Side-chain swaps in an antibody Fv against a DUF4242 domain-containing protein

The target was a DUF4242 domain-containing protein from Rhodohalobacter sp. SW132: MPIYLPLKQYSNKKVPQNPKIYVMPKFVIERDLPGIHALNERDKKAAALNSYRAAKEIGPEIHWIHSYISKDKSHCVYVADNIDLVRKHADHADAPITNIFEIDYVLEITSSEGA

The starting Fv, numbered sequentially along each chain, was: VH: QVQLTESGPGLVAPSQSLSITCTVSGFSLLAYNVHWVRQPPGKGLEWLVVIFIFGQTVYNSALKSRLSISKDNSKSQVFLKMNSLQTDDTAMYYCARMSFPLYWGQGTTLTVSS VL: DIELTQSPATLSVTPGDSVSLSCRASQSVEDYLHWYQQKSHESPRLLIKYASTRESGIPSRFSGSGSGTDFTLSINSVETEDFGMYFCQQSIQLPRTFGGGTKLEIK

Predicted structure:
């Protein structure tokens, strides 16, 4: 699902002459985190709070969306103006990066639904 | 409120081993990494090791052969061990949470003296 | 490992003077360079993060500049509580490394 954000939320000194929609780029950080699948509920809440807080400290140009957790890995999803903000979020959170990549699009069952 | 507190033996003879405990409160060891940093008297800071939330560790390469780190998530404790102590291991030892905002413990002094 | 070299080792100043402290990295750290103050018998205190961003609660007389390999901490009109040790730290990679420090002392 693309994230729609009002242009006013982004402090951009040069606004496109006829903007209709600005969609922030989406990124995934892959992290090798052995044992992550076994977090109890308290610790899941604590991990989520750390990620949220780090994004909030950087500012409105980055948002943590959610993370997918597998046995020994996380895939953390962000929208941000650029990849450098995503790297800075990881540094703010003192979190490792195994891989980072930009997402071009998301294919899902609702992509097959008629409008 | 976030707090880190180091406790250790204070005075140790050369060739012995150090064991220092960092007890944390106000956050989970499954949400934040813990770093150890030491500072010899009148000198700068030397980073020693990090233990990541799921147990991965990265050691200062110069000290790797003598260091080990572990933690007990349920007790909110991180354990630093250093073998084969020498007098130049005399320092203040800190544990720290190095996500922003930063939190440092108050430190514990280790003196290695015959 | 990234070596951080601070200069001068000691600055002797009178309260009210303005000073600049240098930190030079052996390779680019981009803006992942942070400045700390440490007073006797205290834990380090973060002043500036990411080269130029003051931490909350830090007086405006402290400012940071630079990127890449050359960084400066400036203190405009030094106050008596500012005397102590100052050091830089990089966070671009592990191991984290610190500069050797600059002592700011009363003349």
């Amino acid at each position: 699902m693309p994230i729609y954000l009002p242009l006013k939320q982004y402090s951009n000194k040069k606004v496109p002459q006829n903007p209709k929609i600005y969609v922030m780029p989406k990124f995934v950080i892959e992290r090798d985190l052995p044992g992550i699948h076994a977090l109890n509920e308290r610790d899941k809440k604590a991990a989520a709070l750390n990620s949220y807080r780090a994004a909030k400290e950087i500012g409105p140009e980055i948002h943590w969306i959610h993370s997918y957790i597998s046995k020994d890995k996380s895939h953390c999803v962000y929208v941000a103006d650029n990849i450098d903000l995503v790297r800075k979020h990881a540094d703010h959170a003192d979190a490792p990066i195994t891989n980072i990549f930009e997402i071009d699009y998301v294919l899902e069952i609702t992509s097959s639904e008629g409008a | 409120q976030v707090q880190l507190t180091e406790s250790g033996p204070g005075l140790v003879a050369p060739s012995q081993s150090l064991s220092i405990t960092c007890t944390v409160s106000g956050f989970s060891l499954l949400a934040y990494n813990v770093h150890w940093v030491r500072q010899p008297p009148g000198k700068g800071l030397e980073w020693l090791v990090v233990i990541f939330i799921f147990g991965q560790t990265v050691y200062n390469s110069a000290l790797k052969s003598r260091l080990s780190i572990s933690k007990d998530n349920s007790k909110s404790q991180v354990f630093l061990k250093m073998n084969s102590l020498q007098t130049d291991d005399t320092a203040m030892y800190y544990c720290a949470r190095m996500s922003f905002p930063l939190y440092w413990g108050q430190g514990t002094t280790l003196t290695v003296s015959s | 490992d990234i070596e951080l070299t601070q200069s001068p080792a000691t600055l002797s100043v009178t309260p009210g003077d303005s000073v600049s402290l240098s930190c030079r990295a052996s390779q680019s750290v981009e803006d992942y360079l942070h400045w700390y103050q440490q007073k006797s018998h205290e834990s380090p205190r973060l002043l500036i993060k990411y080269a130029s961003t003051r931490e909350s609660g830090i007086p405006s007389r402290f400012s940071g500049s630079g990127s890449g390999t050359d960084f400066t901490l400036s203190i405009n009109s030094v106050e008596t509580e500012d005397f102590g040790m100052y050091f830089c730290q990089q966070s671009i990679q592990l191991p984290r490394t610190f500069g050797g420090g600059t002592k700011l002392e009363i003349k």

Every structure and binding outcome here was computed, not measured.

The first candidate carried heavy-chain F54Y, and its predicted binding outlook was negative. In CDR-H2, Phe54 had rested against the target's Leu33, Pro34, Ile36 and Leu39. The tyrosine variant could not be placed reliably, so it was only an inference that a hydroxyl suited this nonpolar patch poorly.

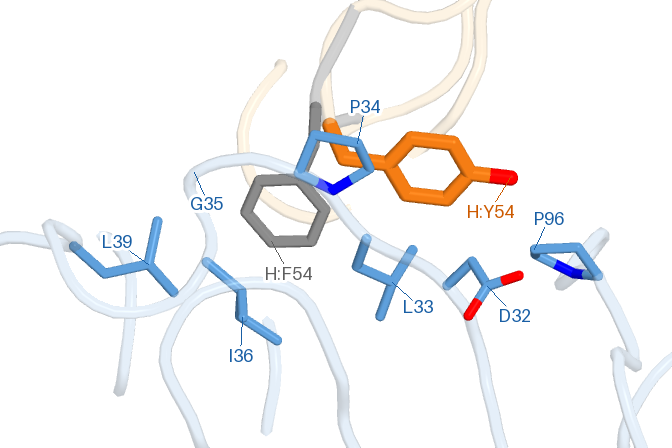
Heavy-chain F54Y overlaid on the earlier pose near Leu33, Pro34, Ile36 and Leu39, with the old side chain gray, the new one orange and target residues blue. In every panel, a dashed line is a polar contact in that particular model; some don't hold up in repeat predictions, and the text doesn't count them.

When light-chain Y32W was introduced into the baseline, still the starting design, predicted binding weakened. Tyr32 in CDR-L1 had lain against the target's Asp91. The larger indole may not have fitted, but there was no dependable pose to confirm this.

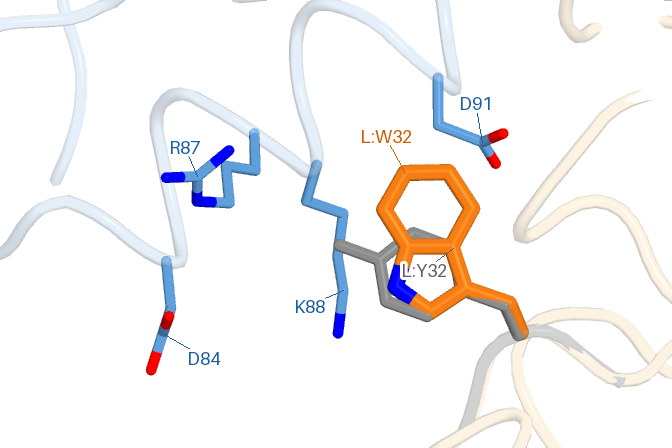
Light-chain Y32W overlaid on the earlier pose, near target Asp84, Arg87, Lys88 and Asp91.

The candidate combining heavy-chain F100L and P101E with light-chain S91A was predicted to bind more weakly. In CDR-H3, Phe100 had met target His92 through packing and a backbone-to-backbone hydrogen bond, while Pro101 only grazed target Glu57. Ser91 in CDR-L3 had hydrogen-bonded to target Asp91. The new arrangement was uncertain, and no single swap could be blamed.

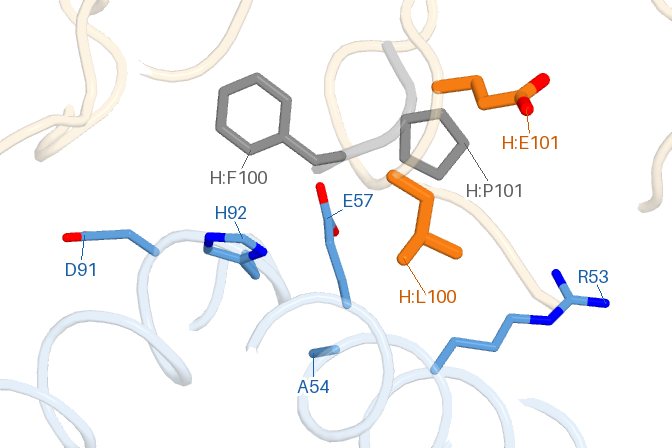
Heavy-chain F100L and P101E near target Glu57, Asp91 and His92.

Heavy-chain F52Y was predicted to benefit binding relative to the baseline, and it was carried forward. Either ring at this CDR-H2 position sat against target Pro96. Elsewhere, light-chain Tyr32 gained a hydrogen bond to the backbone of target Lys88. A subtle shift in the interface may have helped, since the local contacts did not explain the gain.

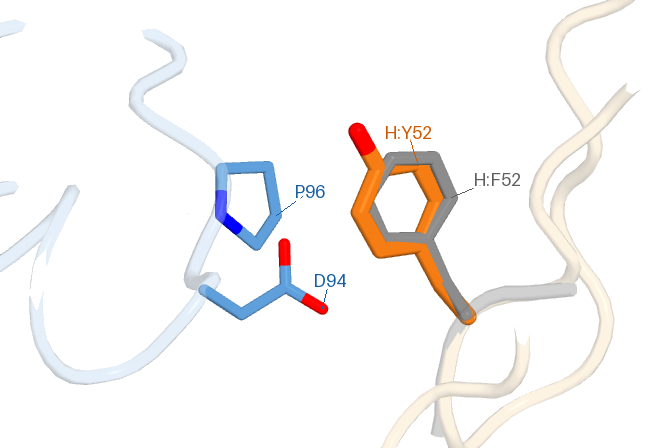
Heavy-chain F52Y beside target Asp94 and Pro96.

For this binder, heavy-chain S28H and L30N together with light-chain Y50F hindered predicted binding. In CDR-H1, position 28 traded a hydrogen bond with target Asp43 for one with target Arg42. Asn30 hydrogen-bonded to Asp43 but lacked leucine's contact with target Leu39. In CDR-L2, Phe50 lost tyrosine's hydrogen bonds to target Asp91 and the His92 backbone. Light-chain Tyr32 also shifted from target Asp91 to Arg87, and light-chain Asp31 neared the like-charged target Asp84. These effects could not be separated here.

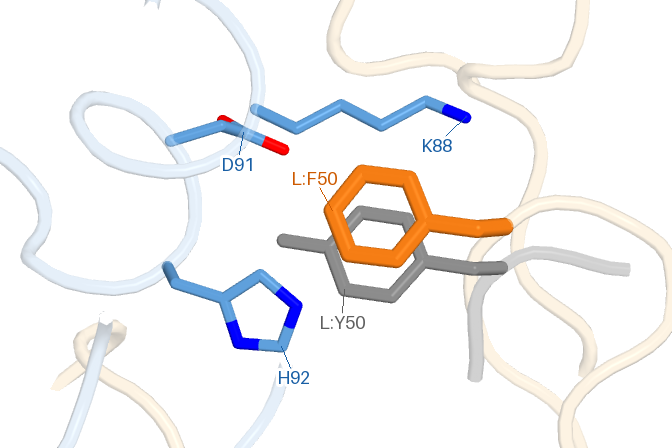
Light-chain Y50F beside target Lys88, Asp91 and His92.

For light-chain Y50F alone, the computed binding outlook was negative. The ring still touched target Lys88 and Asp91, but its hydrogen bonds and its packing against target His92 were gone. The hydroxyl therefore seemed useful in this baseline, and its removal may have contributed to the preceding loss.

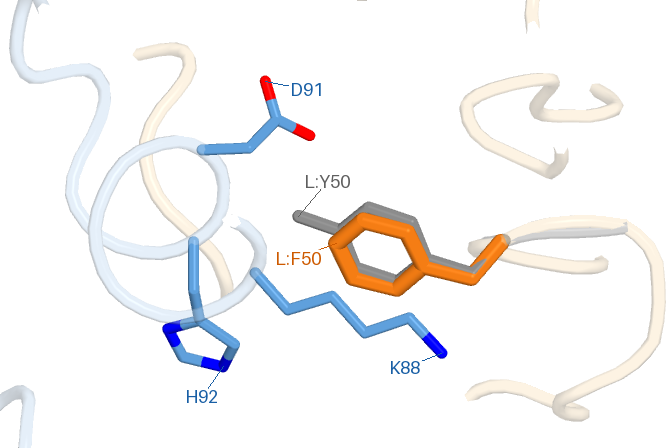
Light-chain Y50F near target Lys88, Asp91 and His92, with the old binder overlaid on the new pose.

When heavy-chain S99W entered the baseline, predicted binding was greatly weakened. The small CDR-H3 serine had been tucked against target Ala93, and no trustworthy pose emerged with tryptophan. A plausible reading was that the site had too little room for so bulky a ring.

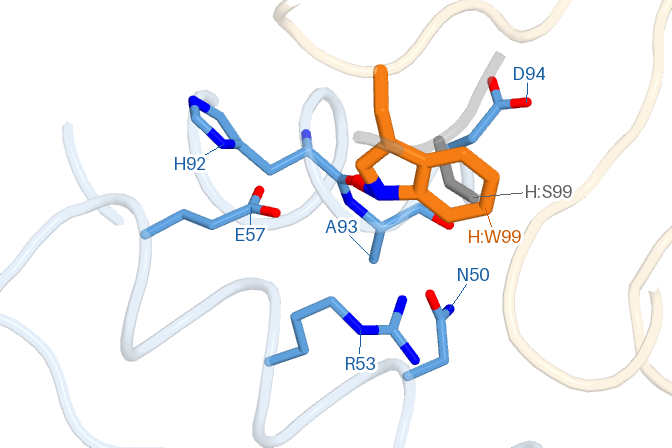
Heavy-chain S99W near target Asn50, His92, Ala93 and Asp94.

All told, the light-chain S91R candidate was predicted to bind more strongly, and it became the baseline. Serine had offered target Asp91 a hydrogen bond. Arginine packed against that residue, formed a salt bridge with its carboxylate and hydrogen-bonded to its backbone. A long, positively charged side chain appeared well matched to this acidic stretch.

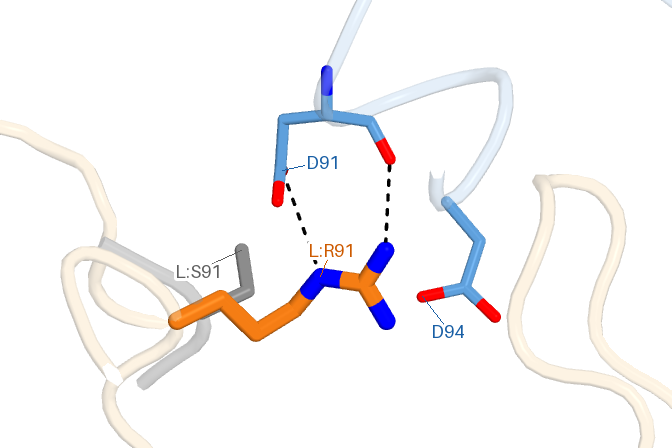
Light-chain S91R beside target Asp91 and Asp94.

Heavy-chain F100T was expected to be neutral for binding relative to the baseline, and it was not kept. Threonine preserved the packing and backbone hydrogen bond with target His92, added another hydrogen bond to it and touched target Glu57. These additions may only have offset the loss of the ring's broad surface.

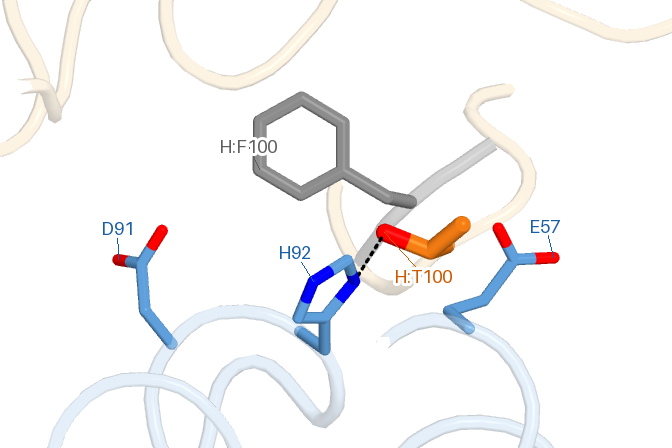
Heavy-chain F100T near target Glu57, Asp91 and His92.

Heavy-chain L30N on its own helped predicted binding and was retained. In this baseline, leucine had simply leaned on target Asp43. Asparagine kept that contact and added a hydrogen bond, although heavy-chain Ala31 lost touch with target Ala46. A polar side chain probably made a better neighbor for the carboxylate. The same swap had belonged to a losing combination earlier, a reminder that a group's result need not apply to each member.

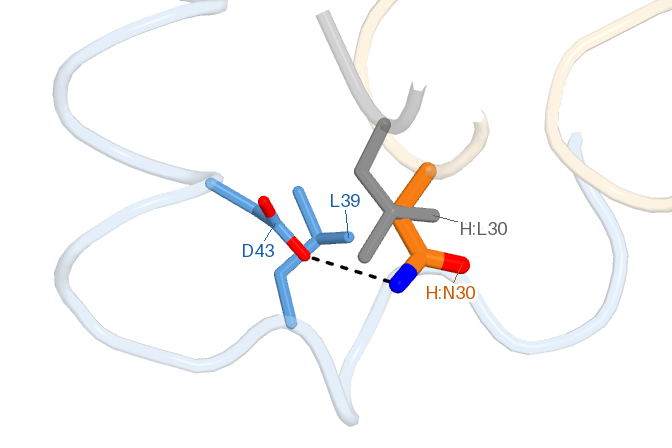
Heavy-chain L30N beside target Leu39 and Asp43.

The modelled binding outlook for heavy-chain N30H was neutral, so asparagine stayed. Histidine touched target Asp43 without the hydrogen bond, while heavy-chain Ala31 regained its contact with target Ala46. Perhaps these changes balanced, or polarity mattered more here than that particular bond.

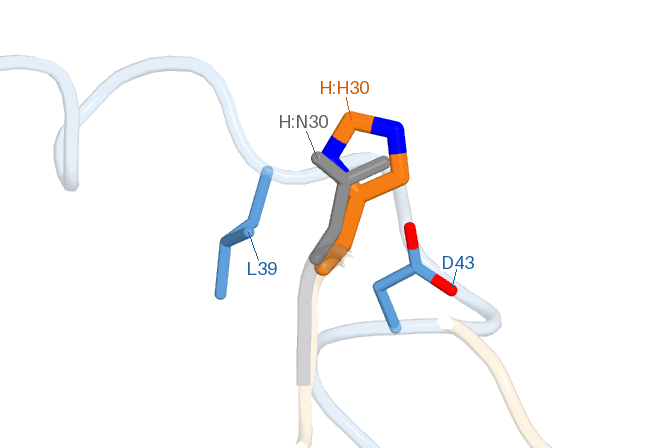
Heavy-chain N30H beside target Leu39 and Asp43.

When heavy-chain Y32F and F100Y and light-chain Y50F were introduced together, predicted binding improved, and all three joined the baseline. Heavy-chain Phe32 in CDR-H1 stayed against target Asn50. Tyr100 kept the contacts with target His92 and added packing and a hydrogen bond to target Glu57. Light-chain Phe50 again lost its hydrogen bonds but still lay across target Lys88, Asp91 and His92.

Nearby, light-chain Tyr32 gave up its bond to the target's Lys88 backbone and its contact with Asp91, and hydrogen-bonded instead to target Asp84, which light-chain Asp31 also approached. Heavy-chain Gln56 lost a bond to the backbone of target Asp32. The link to Glu57 may have outweighed the losses, but no candidate tested F100Y alone.

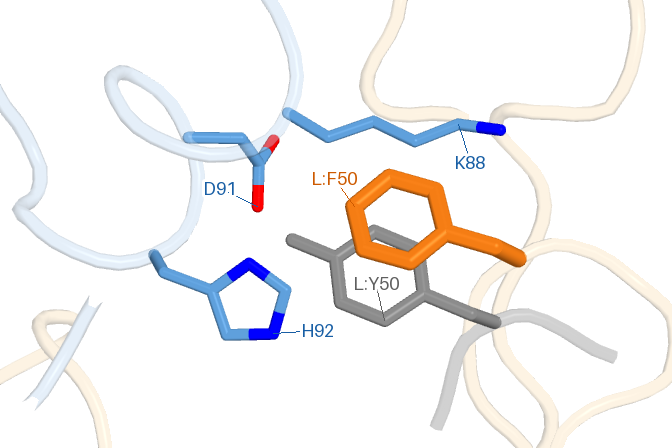
Light-chain Y50F with target Lys88, Asp91 and His92.

Overall, the candidate with heavy-chain F54L and Y100F and light-chain R91S was predicted to bind far more weakly. Leu54 still covered the target from Leu33 to Ile36 but no longer reached Leu39. Phe100 lost hold of target Glu57, and Ser91 made a hydrogen bond to target Asp91 in place of the salt bridge. Renewed contact between heavy-chain Ala31 and target Ala46 did not compensate. The earlier S91R result suggested that losing arginine mattered, though its share was unknown.

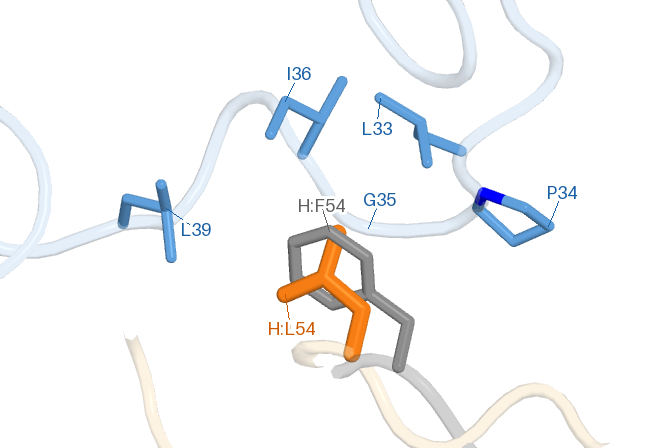
Heavy-chain F54L beside target Leu33, Pro34, Gly35, Ile36 and Leu39.

Heavy-chain H35F was computed to be detrimental to binding relative to the baseline. His35 in CDR-H1 had both touched and hydrogen-bonded to target Asp94, whereas phenylalanine could only touch it. Light-chain Arg96 gained a salt bridge to Asp94, but this apparently did not make up for replacing the carboxylate's polar partner with a nonpolar ring.

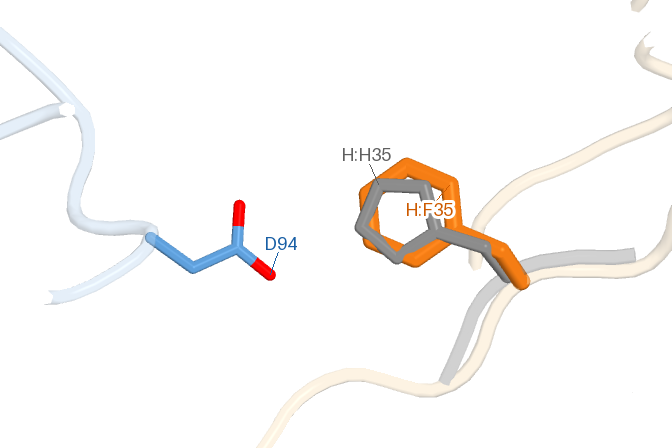
Heavy-chain H35F beside target Asp94.

For this binder, light-chain R91K hindered predicted binding. Both side chains formed a salt bridge with target Asp91, so the contacts did not explain the difference. Arginine's longer reach and flat guanidinium group may have offered better geometry than lysine's amine.

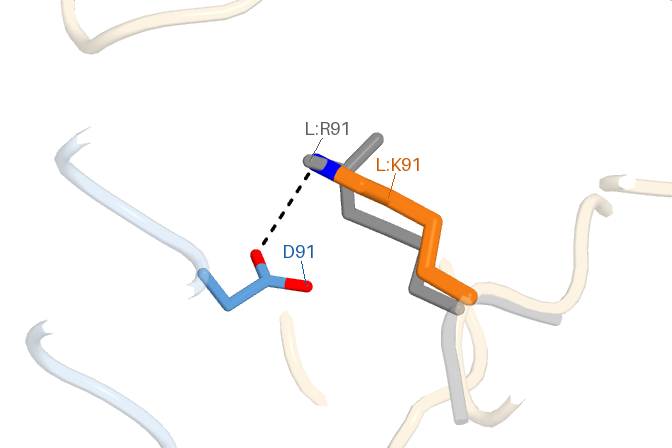
Light-chain R91K beside target Asp91.

The best design carried heavy-chain L30N, Y32F, F52Y and F100Y with light-chain Y50F and S91R, and it was predicted to bind far better than the starting Fv.

Its sequence was: VH: QVQLTESGPGLVAPSQSLSITCTVSGFSLNAFNVHWVRQPPGKGLEWLVVIYIFGQTVYNSALKSRLSISKDNSKSQVFLKMNSLQTDDTAMYYCARMSYPLYWGQGTTLTVSS VL: DIELTQSPATLSVTPGDSVSLSCRASQSVEDYLHWYQQKSHESPRLLIKFASTRESGIPSRFSGSGSGTDFTLSINSVETEDFGMYFCQQRIQLPRTFGGGTKLEIK

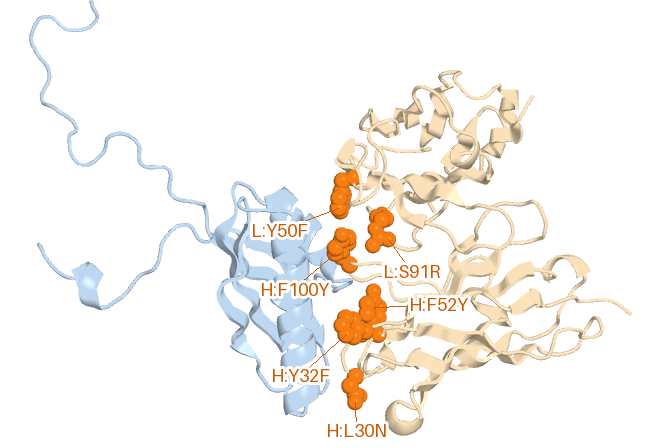
The whole final complex, with the target pale blue, the binder pale orange and side chains that differ from the start as orange spheres.

The predictions favored a binder that met the target's acidic residues with suitable polar partners. Target Asp91 was best served by arginine at light-chain position 91, ahead of serine or lysine. Target Asp94 took hydrogen bonds from heavy-chain Asn33 and His35. Beside target Asp43, heavy-chain position 30 did better with asparagine than leucine, and about as well with histidine. Heavy-chain Tyr100 linked target His92 and Glu57, though its support came only from combined swaps.

Aromatic rings supplied much of the favored packing: heavy-chain Phe54 on the target's Leu33 to Leu39 patch, heavy-chain Tyr52 on target Pro96, and light-chain position 50 across target Lys88, Asp91 and His92. At that last position, tyrosine won the direct comparison, and phenylalanine was kept only alongside other swaps. The predictions argued against tryptophan at heavy-chain 99 or light-chain 32, an added hydroxyl at heavy-chain 54, and a nonpolar ring in place of heavy-chain His35.